Q: What surface does this 69-residue minibinder cover on its target, an avidin family protein?

The target sequence is: MSIYVSTSSAHVVLERWSIREAGNGQRHFVGFSILDCDGRVSTPIRSFDPVARTGTTASGSTYQLVGRAGHDKDAEYVWSHAAKAWNIETWKDVTQDLVPDWRQGLAVDKPVQDD

The starting binder is: NLKFYFSKNGDVTLNDIIDFMINQLKKLKGKEAQKALKYLKKVKKQGKKKKKKRNYKFKDFDFIEKLIQ

A model of the two together, with the target as the first chain:
Amino acid sequence: MSIYVSTSSAHVVLERWSIREAGNGQRHFVGFSILDCDGRVSTPIRSFDPVARTGTTASGSTYQLVGRAGHDKDAEYVWSHAAKAWNIETWKDVTQDLVPDWRQGLAVDKPVQDD
Amino acid sequence: NLKFYFSKNGDVTLNDIIDFMINQLKKLKGKEAQKALKYLKKVKKQGKKKKKKRNYKFKDFDFIEKLIQ
């Protein structure tokens, strides 16, 4: 089973990312996968380092969040359907709760202030 | 059917949804299904180009979902 590296060792780099928490407490990465050029929603987050902005998920994939947090059109569409399919009736965006510096310091050398 | 597709434990991408819709549309006959199939194949092809964003509208995907249930 684990000898199939291509199935369990995916490394995902997201931009315009956010973190969603379902009513059952499970959390998901949502964002645009730079390497795949595709909107993506992860399986439940297993571990997350908010300083390095790296994590692992139930599927075995590793995630790196780059740039400031945001919303990607493709990923939002994916999230809307994944939530319905997974019977997530309520959810909230917990990005600011988990990553208070989500607007600072990761994408560029110039911080962005919310005007 | 769409609900069943997303009950799997894997990560979900827009390409996964598009591929599912394409496969379902291939089972249908009629000009609306053929138009939807051509539309989705175009959107999928755009996703393979690194420099271009996909050109689609949510309402068009909603319509296609109704065609395939």

A: It covers a strand-and-loop edge, from Asp36 to Thr43, and a helix carrying Lys73, Asp74, Tyr77, Val78, His81 and Ala85. Binder residues 11 to 15 run along that edge, with Asp11 forming a salt bridge to the target's Arg40. The binder's Leu14, Ile17, Phe58 and Phe61 rest against the target helix. All structures and binding effects here come from computation, not measurement.

Q: What does N15R do in the binder's second helix?

A: Predicted affinity is higher, and this mutant becomes the baseline. Asn15 packs and hydrogen-bonds against the target's Asp38, while Arg15 keeps only the backbone hydrogen bond. Elsewhere, the binder's Lys53 reaches the target's Phe32 and Asp72, though it also nears the like-charged Arg16. Extra positive charge may suit this acidic patch.

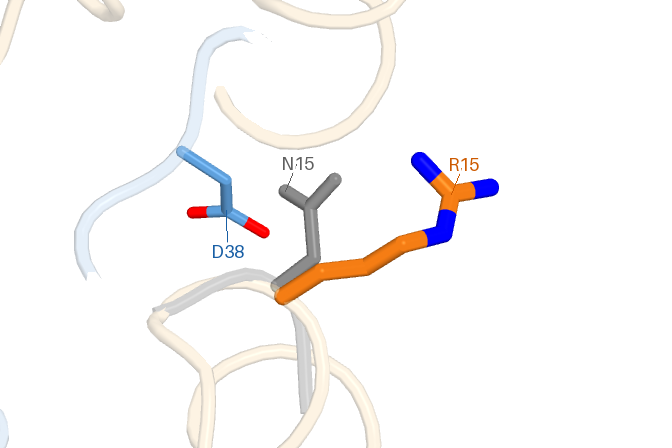
N15R beside the target's Asp38, with the old side chain gray, the new one orange and target residues blue. Dashes in these pictures mark polar contacts in a single prediction; some don't hold up in repeat predictions, and the text doesn't count them.

Q: What about K8Y+D11E+E65R?

A: The combination is predicted to be harmful, so the baseline stays. Binder position 8 has no lasting contact either way. Glu11 keeps the salt bridge to the target's Arg40 and reaches Thr57, but loses the hydrogen bond to the Thr43 backbone. Arg65 brings positive charge near the target's Lys84. Either change could be costly, but neither is isolated.

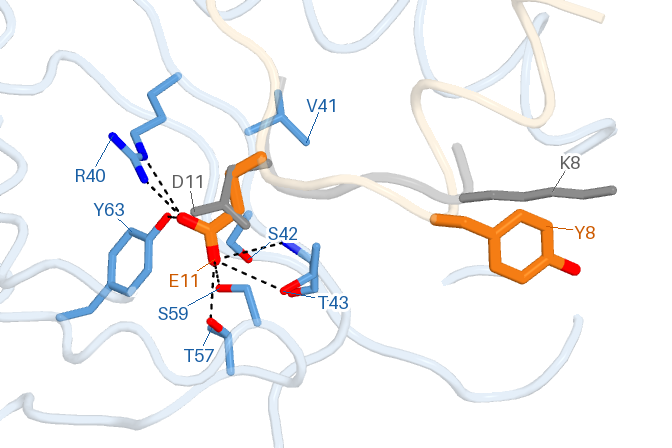
D11E and K8Y, with target residues including Arg40, Thr43, Ser59 and Tyr63.

Q: How does F4I+K51W+E65A fare?

A: It is predicted to be neutral and is not kept. Trp51 packs against the target's Cys37 and hydrogen-bonds to its backbone, where lysine only grazes it. Ala65 gives up hydrogen bonds to the target's Tyr77 and His81, and Ile4 loses a faint touch on Ala85. Gains and losses may cancel.

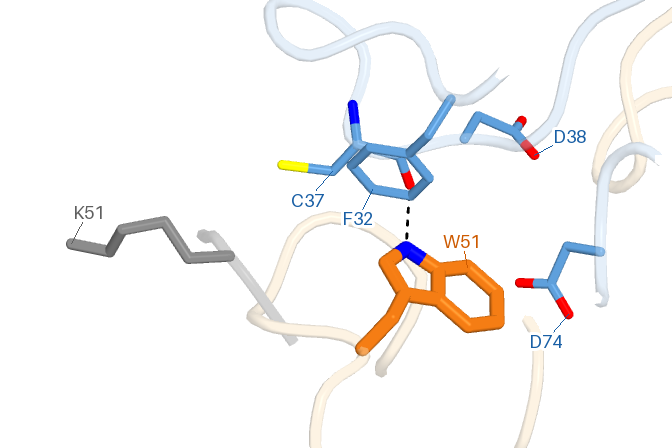
K51W near the target's Phe32, Cys37, Asp38 and Asp74, with the old binder overlaid on the new pose.

Q: And K3R, in the first helix?

A: Predicted binding is essentially unchanged, as is the baseline. Lys3 leans on the target's Ala85, whereas arginine finds no regular partner, suggesting that this contact matters little.

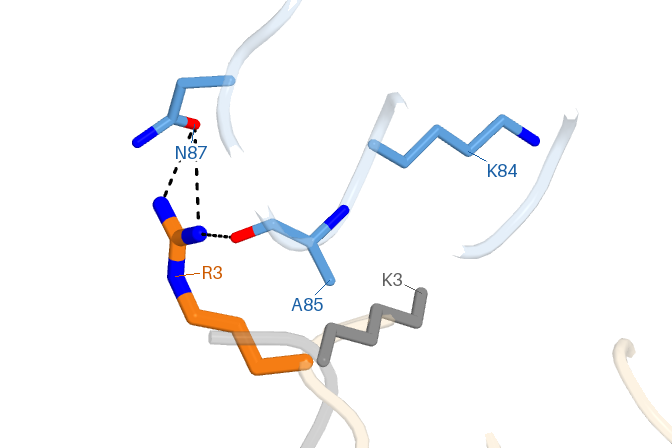
K3R near the target's Lys84, Ala85 and Asn87.

Q: What happens with F6Y, in the same helix?

A: The predicted effect is negative, and Phe6 stays. Phenylalanine only brushes the target's Trp86, and tyrosine makes no lasting contact. The added hydroxyl may be poorly accommodated, but so small a contact change does not explain the result.

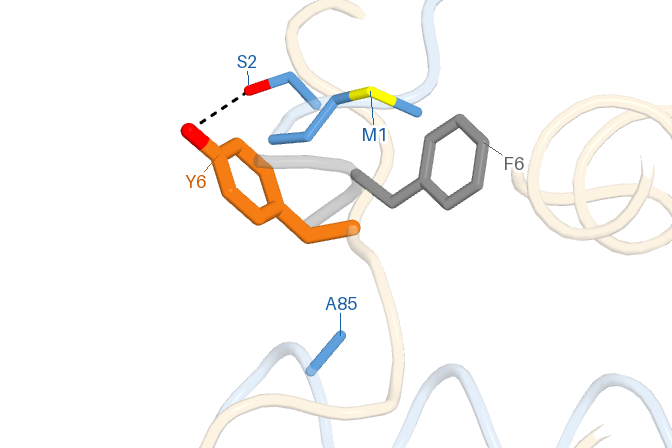
F6Y with the target's Met1, Ser2 and Ala85.

Q: What does K52E do in the lysine-rich loop?

A: Predicted binding is weaker, so it is dropped. Lys52 just reaches the target's Cys37, and glutamate does not. The binder's Lys53 also loses its contacts, though that happens in the neutral mutant containing K51W too. A plausible cause is the new negative charge near the target's Asp36 and Asp38.

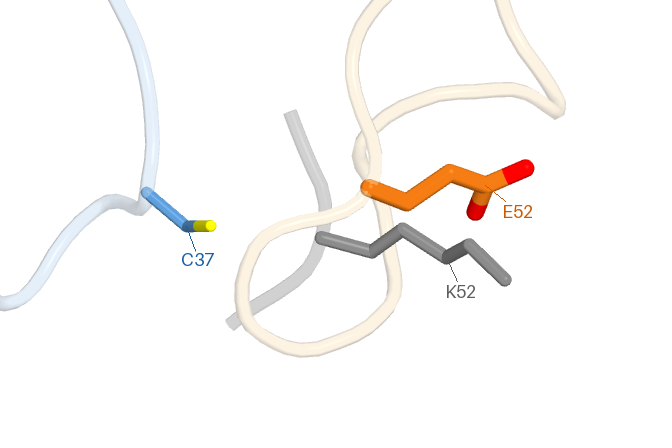
K52E beside the target's Cys37.

Q: And K48F, in the same loop?

A: This mutation is predicted to be beneficial and joins N15R in the baseline. Lys48 hardly reaches the target's Asp36, while Phe48 packs against Asp38. The binder repositions: its Thr13 packs on the target's Asp38, its Lys50 meets Cys37 and its Arg54 pairs with Asp74, while its Lys53 lets go. The gain may come from the ring's broad surface, the new pose or both.

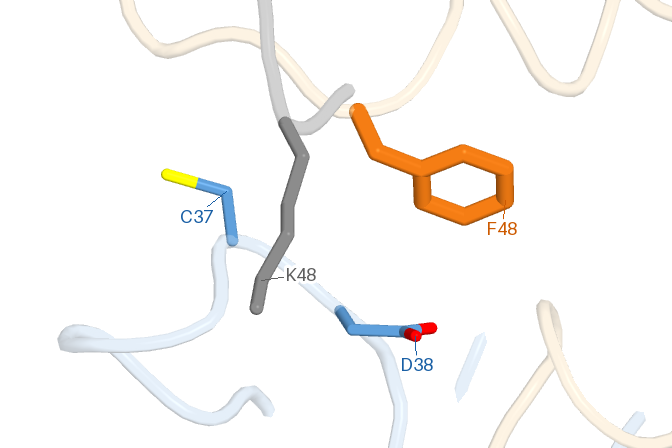
K48F with the target's Cys37 and Asp38, the old binder overlaid on the new pose.

Q: What does K3R do on this baseline?

A: It is predicted to be harmless, with no gain, and is not adopted. In this pose, neither lysine nor arginine stays in contact with the target.

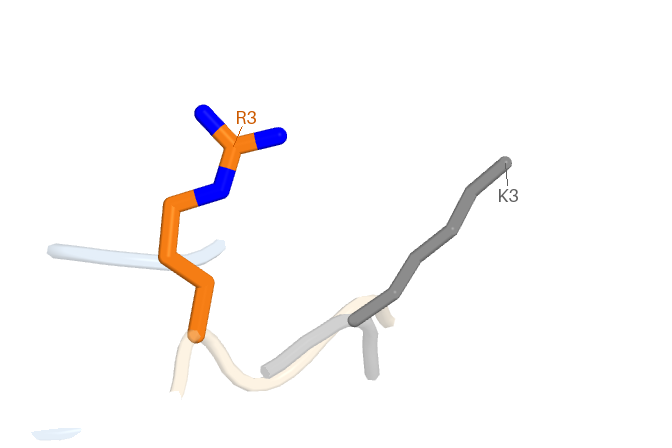
K3R, with the old binder overlaid on the new pose and no target residue close enough to draw.

Q: What about F20Y, in the second helix?

A: Predicted affinity is about the same, and Phe20 remains. Neither ring engages the target, so the hydroxyl apparently has nothing to offer there. The binder's Lys3 regains its contact with the target's Ala85, without evident benefit.

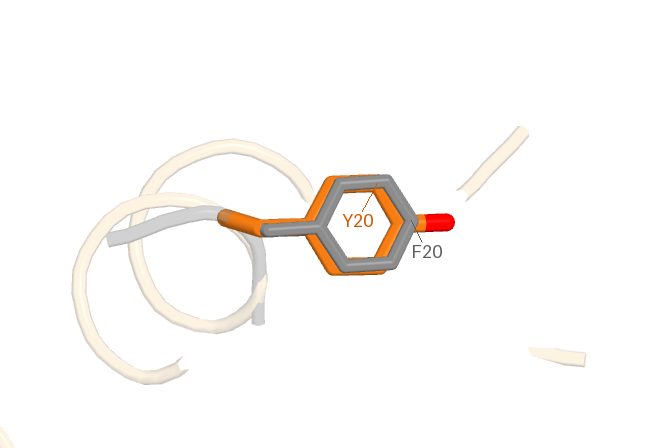
F20Y, with no target residue near enough to show.

Q: How does K8R+R54I+F61M compare?

A: The predicted effect is neutral, leaving the baseline in place. Ile54 replaces a salt bridge to the target's Asp74 with packing, Met61 rests on Tyr77 as phenylalanine does, and Arg8 stays peripheral. The binder's Leu14 and Phe58 lose some packing. In this combination, at least, the salt bridge and the ring at 61 seem replaceable.

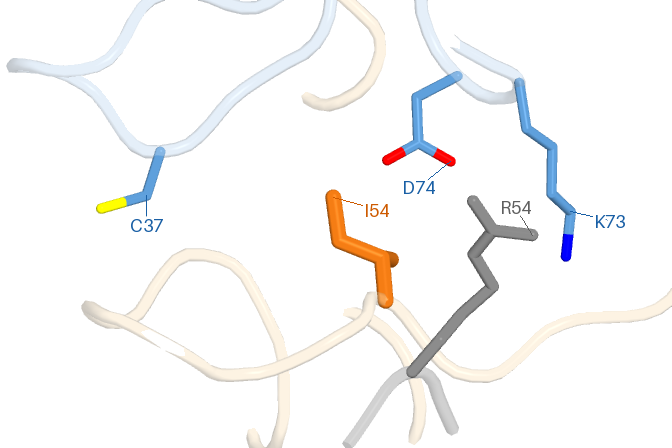
R54I with the target's Cys37, Lys73 and Asp74.

Q: And K8R alone?

A: It too is predicted to be neutral and is left out. Lys8 skims the target's Thr43, Pro44 and Trp86, while Arg8 packs on Trp86 and makes a backbone hydrogen bond to Tyr4. Added contacts at the rim need not improve a prediction.

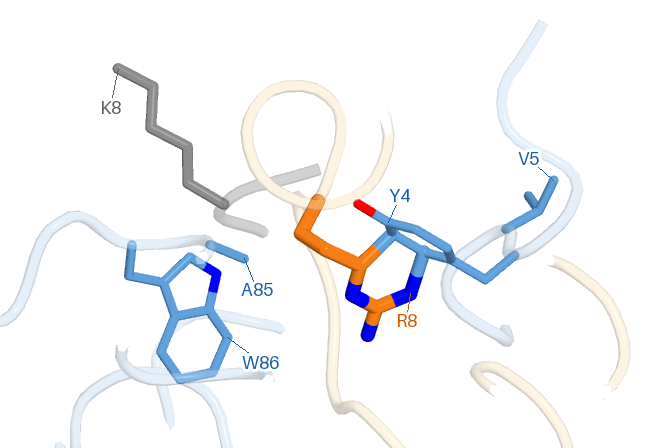
K8R with the target's Tyr4, Val5, Ala85 and Trp86, the old binder overlaid on the new pose.

Q: What does N23K do in the second helix?

A: Predicted binding holds level, so the baseline stands. Asn23 makes a glancing contact with the target's Ser2, and lysine loses it. The added charge finds no partner.

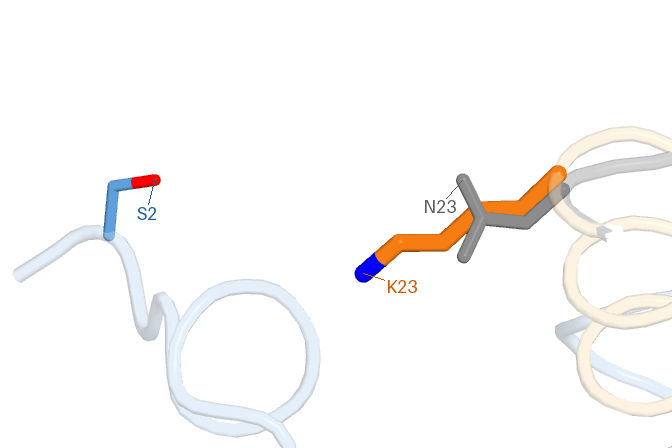
N23K near the target's Ser2.

Q: What about Y5Q, in the first helix?

A: The mutation is predicted to be harmless, but brings no gain and is set aside. Tyr5 only grazes the target's Ser2 and Tyr4, and glutamine stays clear, so this ring seems to contribute little.

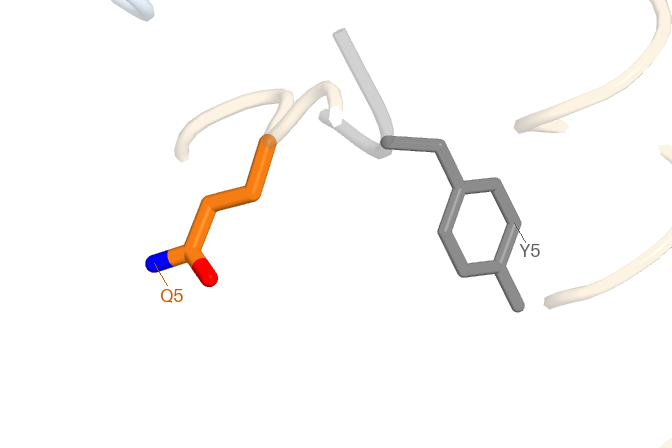
Y5Q, with the old binder overlaid on the new pose and no target residue within drawing range.

Q: And F58S, in the fourth helix?

A: Predicted affinity is lower, and the baseline keeps Phe58. Its ring lies against the target's Lys73, Asp74 and Tyr77, all of which serine leaves. The pose changes, bringing the binder's Tyr56 onto the target's Lys73 and taking the binder's Val12 off Ala82. Serine is probably too small to cover this part of the helix.

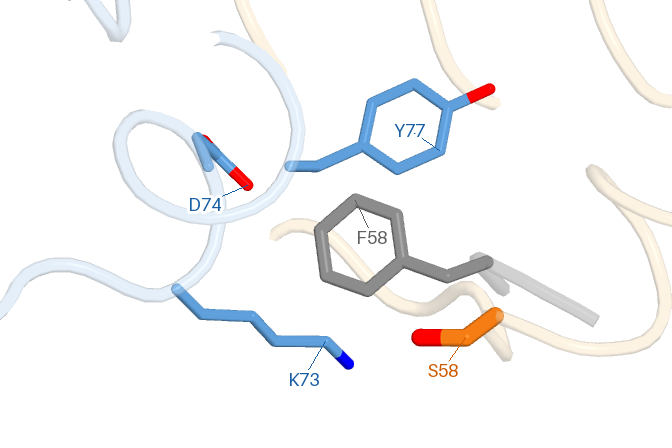
F58S with the target's Lys73, Asp74 and Tyr77.

Q: How does N23H fare?

A: The predicted effect is negligible, and Asn23 stays. Like lysine, histidine loses the faint contact with the target's Ser2, which again appears dispensable.

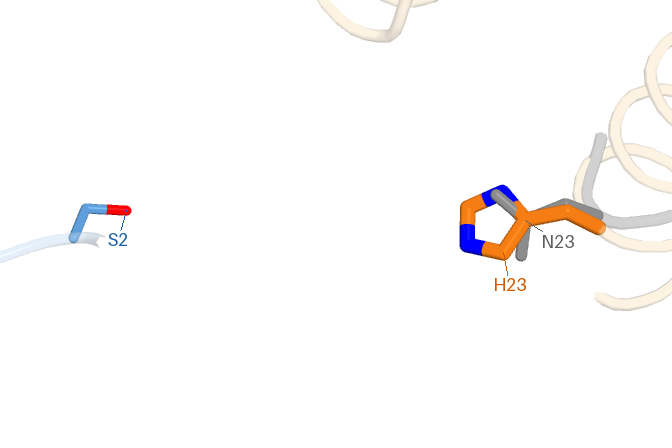
N23H near the target's Ser2.

Q: What happens with R15W+F48H+F61V?

A: Predicted binding is much weaker, and the mutant is discarded. In the baseline, Arg15 now forms a salt bridge with the target's Asp38 and a hydrogen bond to the Asp36 backbone. Trp15 loses both, though it packs on Asp38 and keeps its backbone bond there. His48 leaves the target's Asp38, while Val61 still meets Tyr77. The binder moves, and its Tyr56 and Phe58 lose packing on the target helix. A looser hold around Asp38 is a likely cause, but no single mutation can be blamed.

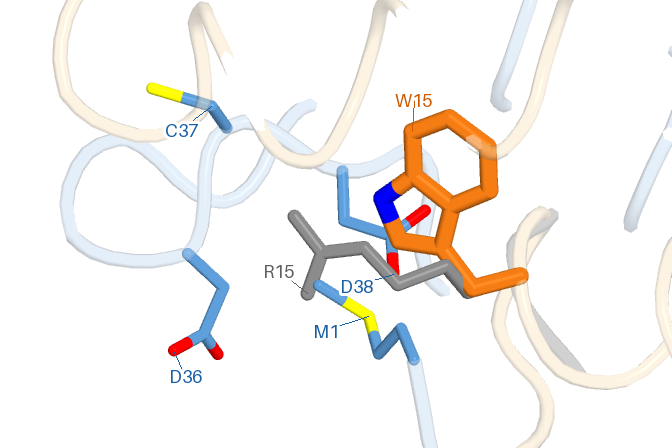
R15W with the target's Met1, Asp36, Cys37 and Asp38.

Q: What about F6W+F58H+E65I?

A: Together they are predicted to be helpful, and all three enter the baseline. Trp6 packs on the target's His81 and Ala85, where Phe6 has no lasting contact. His58 preserves the packing on the target's Lys73, Asp74 and Tyr77 and adds a hydrogen bond to Asp74. Ile65 gives up hydrogen bonds to the target's Tyr77 and His81, but the binder's Asp62 now bonds to Tyr77. The new rings look well matched to their sites, though the credit cannot be divided.

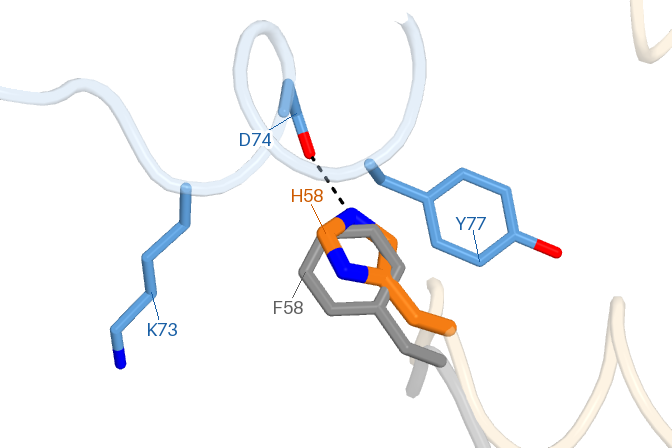
F58H with the target's Lys73, Asp74 and Tyr77.

Q: And L37I+Y56E+K66E?

A: This set is predicted to be deleterious and is not carried forward. Binder positions 37 and 66 stay off the target before and after. Tyr56 packs and hydrogen-bonds against the target's Asp74, and glutamate does neither. That loss, with possible repulsion from Asp74, is the simplest reading, although the other mutations may contribute.

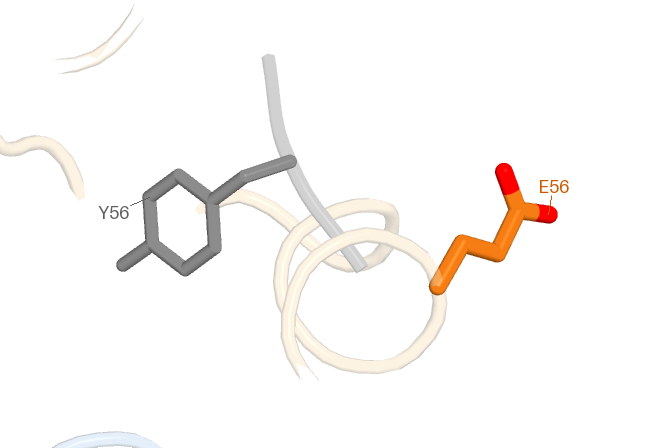
Y56E, with the old binder overlaid on the new pose and no target residue close enough to draw.

Q: What does I17V do in the second helix?

A: Predicted affinity barely moves, and Ile17 stays. Isoleucine packs on the target's Val78 and His81, while the shorter valine only skims Tyr77 and His81. The site apparently tolerates a slightly smaller hydrophobic residue.

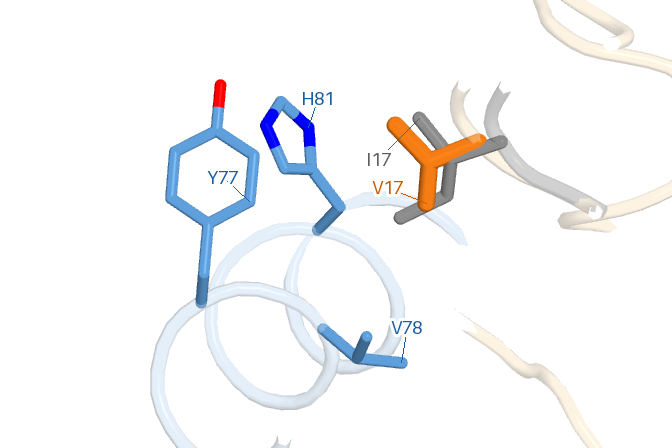
I17V with the target's Tyr77, Val78 and His81.

Q: Which design is best overall?

A: The one carrying F6W+N15R+K48F+F58H+E65I. Its predicted binding is much stronger than the starting binder's, and its interface is modelled with confidence.

Its sequence is: NLKFYWSKNGDVTLRDIIDFMINQLKKLKGKEAQKALKYLKKVKKQGFKKKKKRNYKHKDFDFIIKLIQ

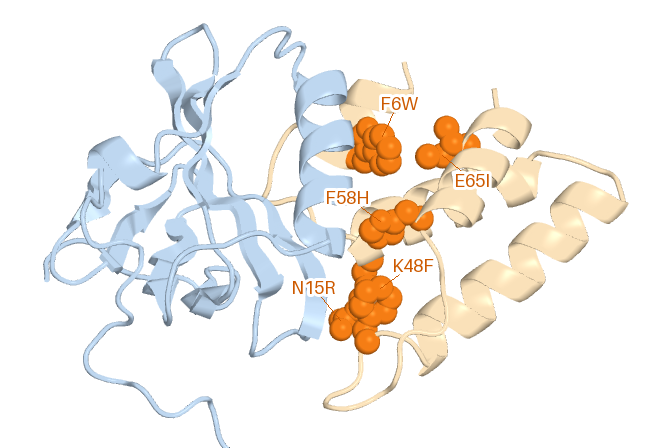
The whole final complex, with the target pale blue, the binder pale orange and side chains that differ from the start as orange spheres.

Q: What does this target want from a binder?

A: Along the strand edge, the predictions favor keeping the binder's Asp11 against the target's Arg40, Thr43, Ser59 and Tyr63. The binder's Val12 and Leu14 pair their backbones with the target's Val41 and Gly39 and pack on its helix, though neither is varied here. Around the target's Asp38, the predictions favor arginine at binder position 15 and phenylalanine at 48.

Against the target helix, they favor a ring at binder position 58, with histidine also able to bond to Asp74, and retaining Tyr56 beside it. Tryptophan at 6, over the target's His81 and Ala85, belongs to the best combination. Binder positions 17 and 61 accept some hydrophobic substitutes, and the changes at 3, 5, 20 and 23 make little difference.

The predictions disfavor serine at binder position 58, tyrosine at 6 and glutamate at 52. With less certainty, since the mutations come in groups, they also argue against glutamate at 56 and against giving up Arg15 and Phe48 together.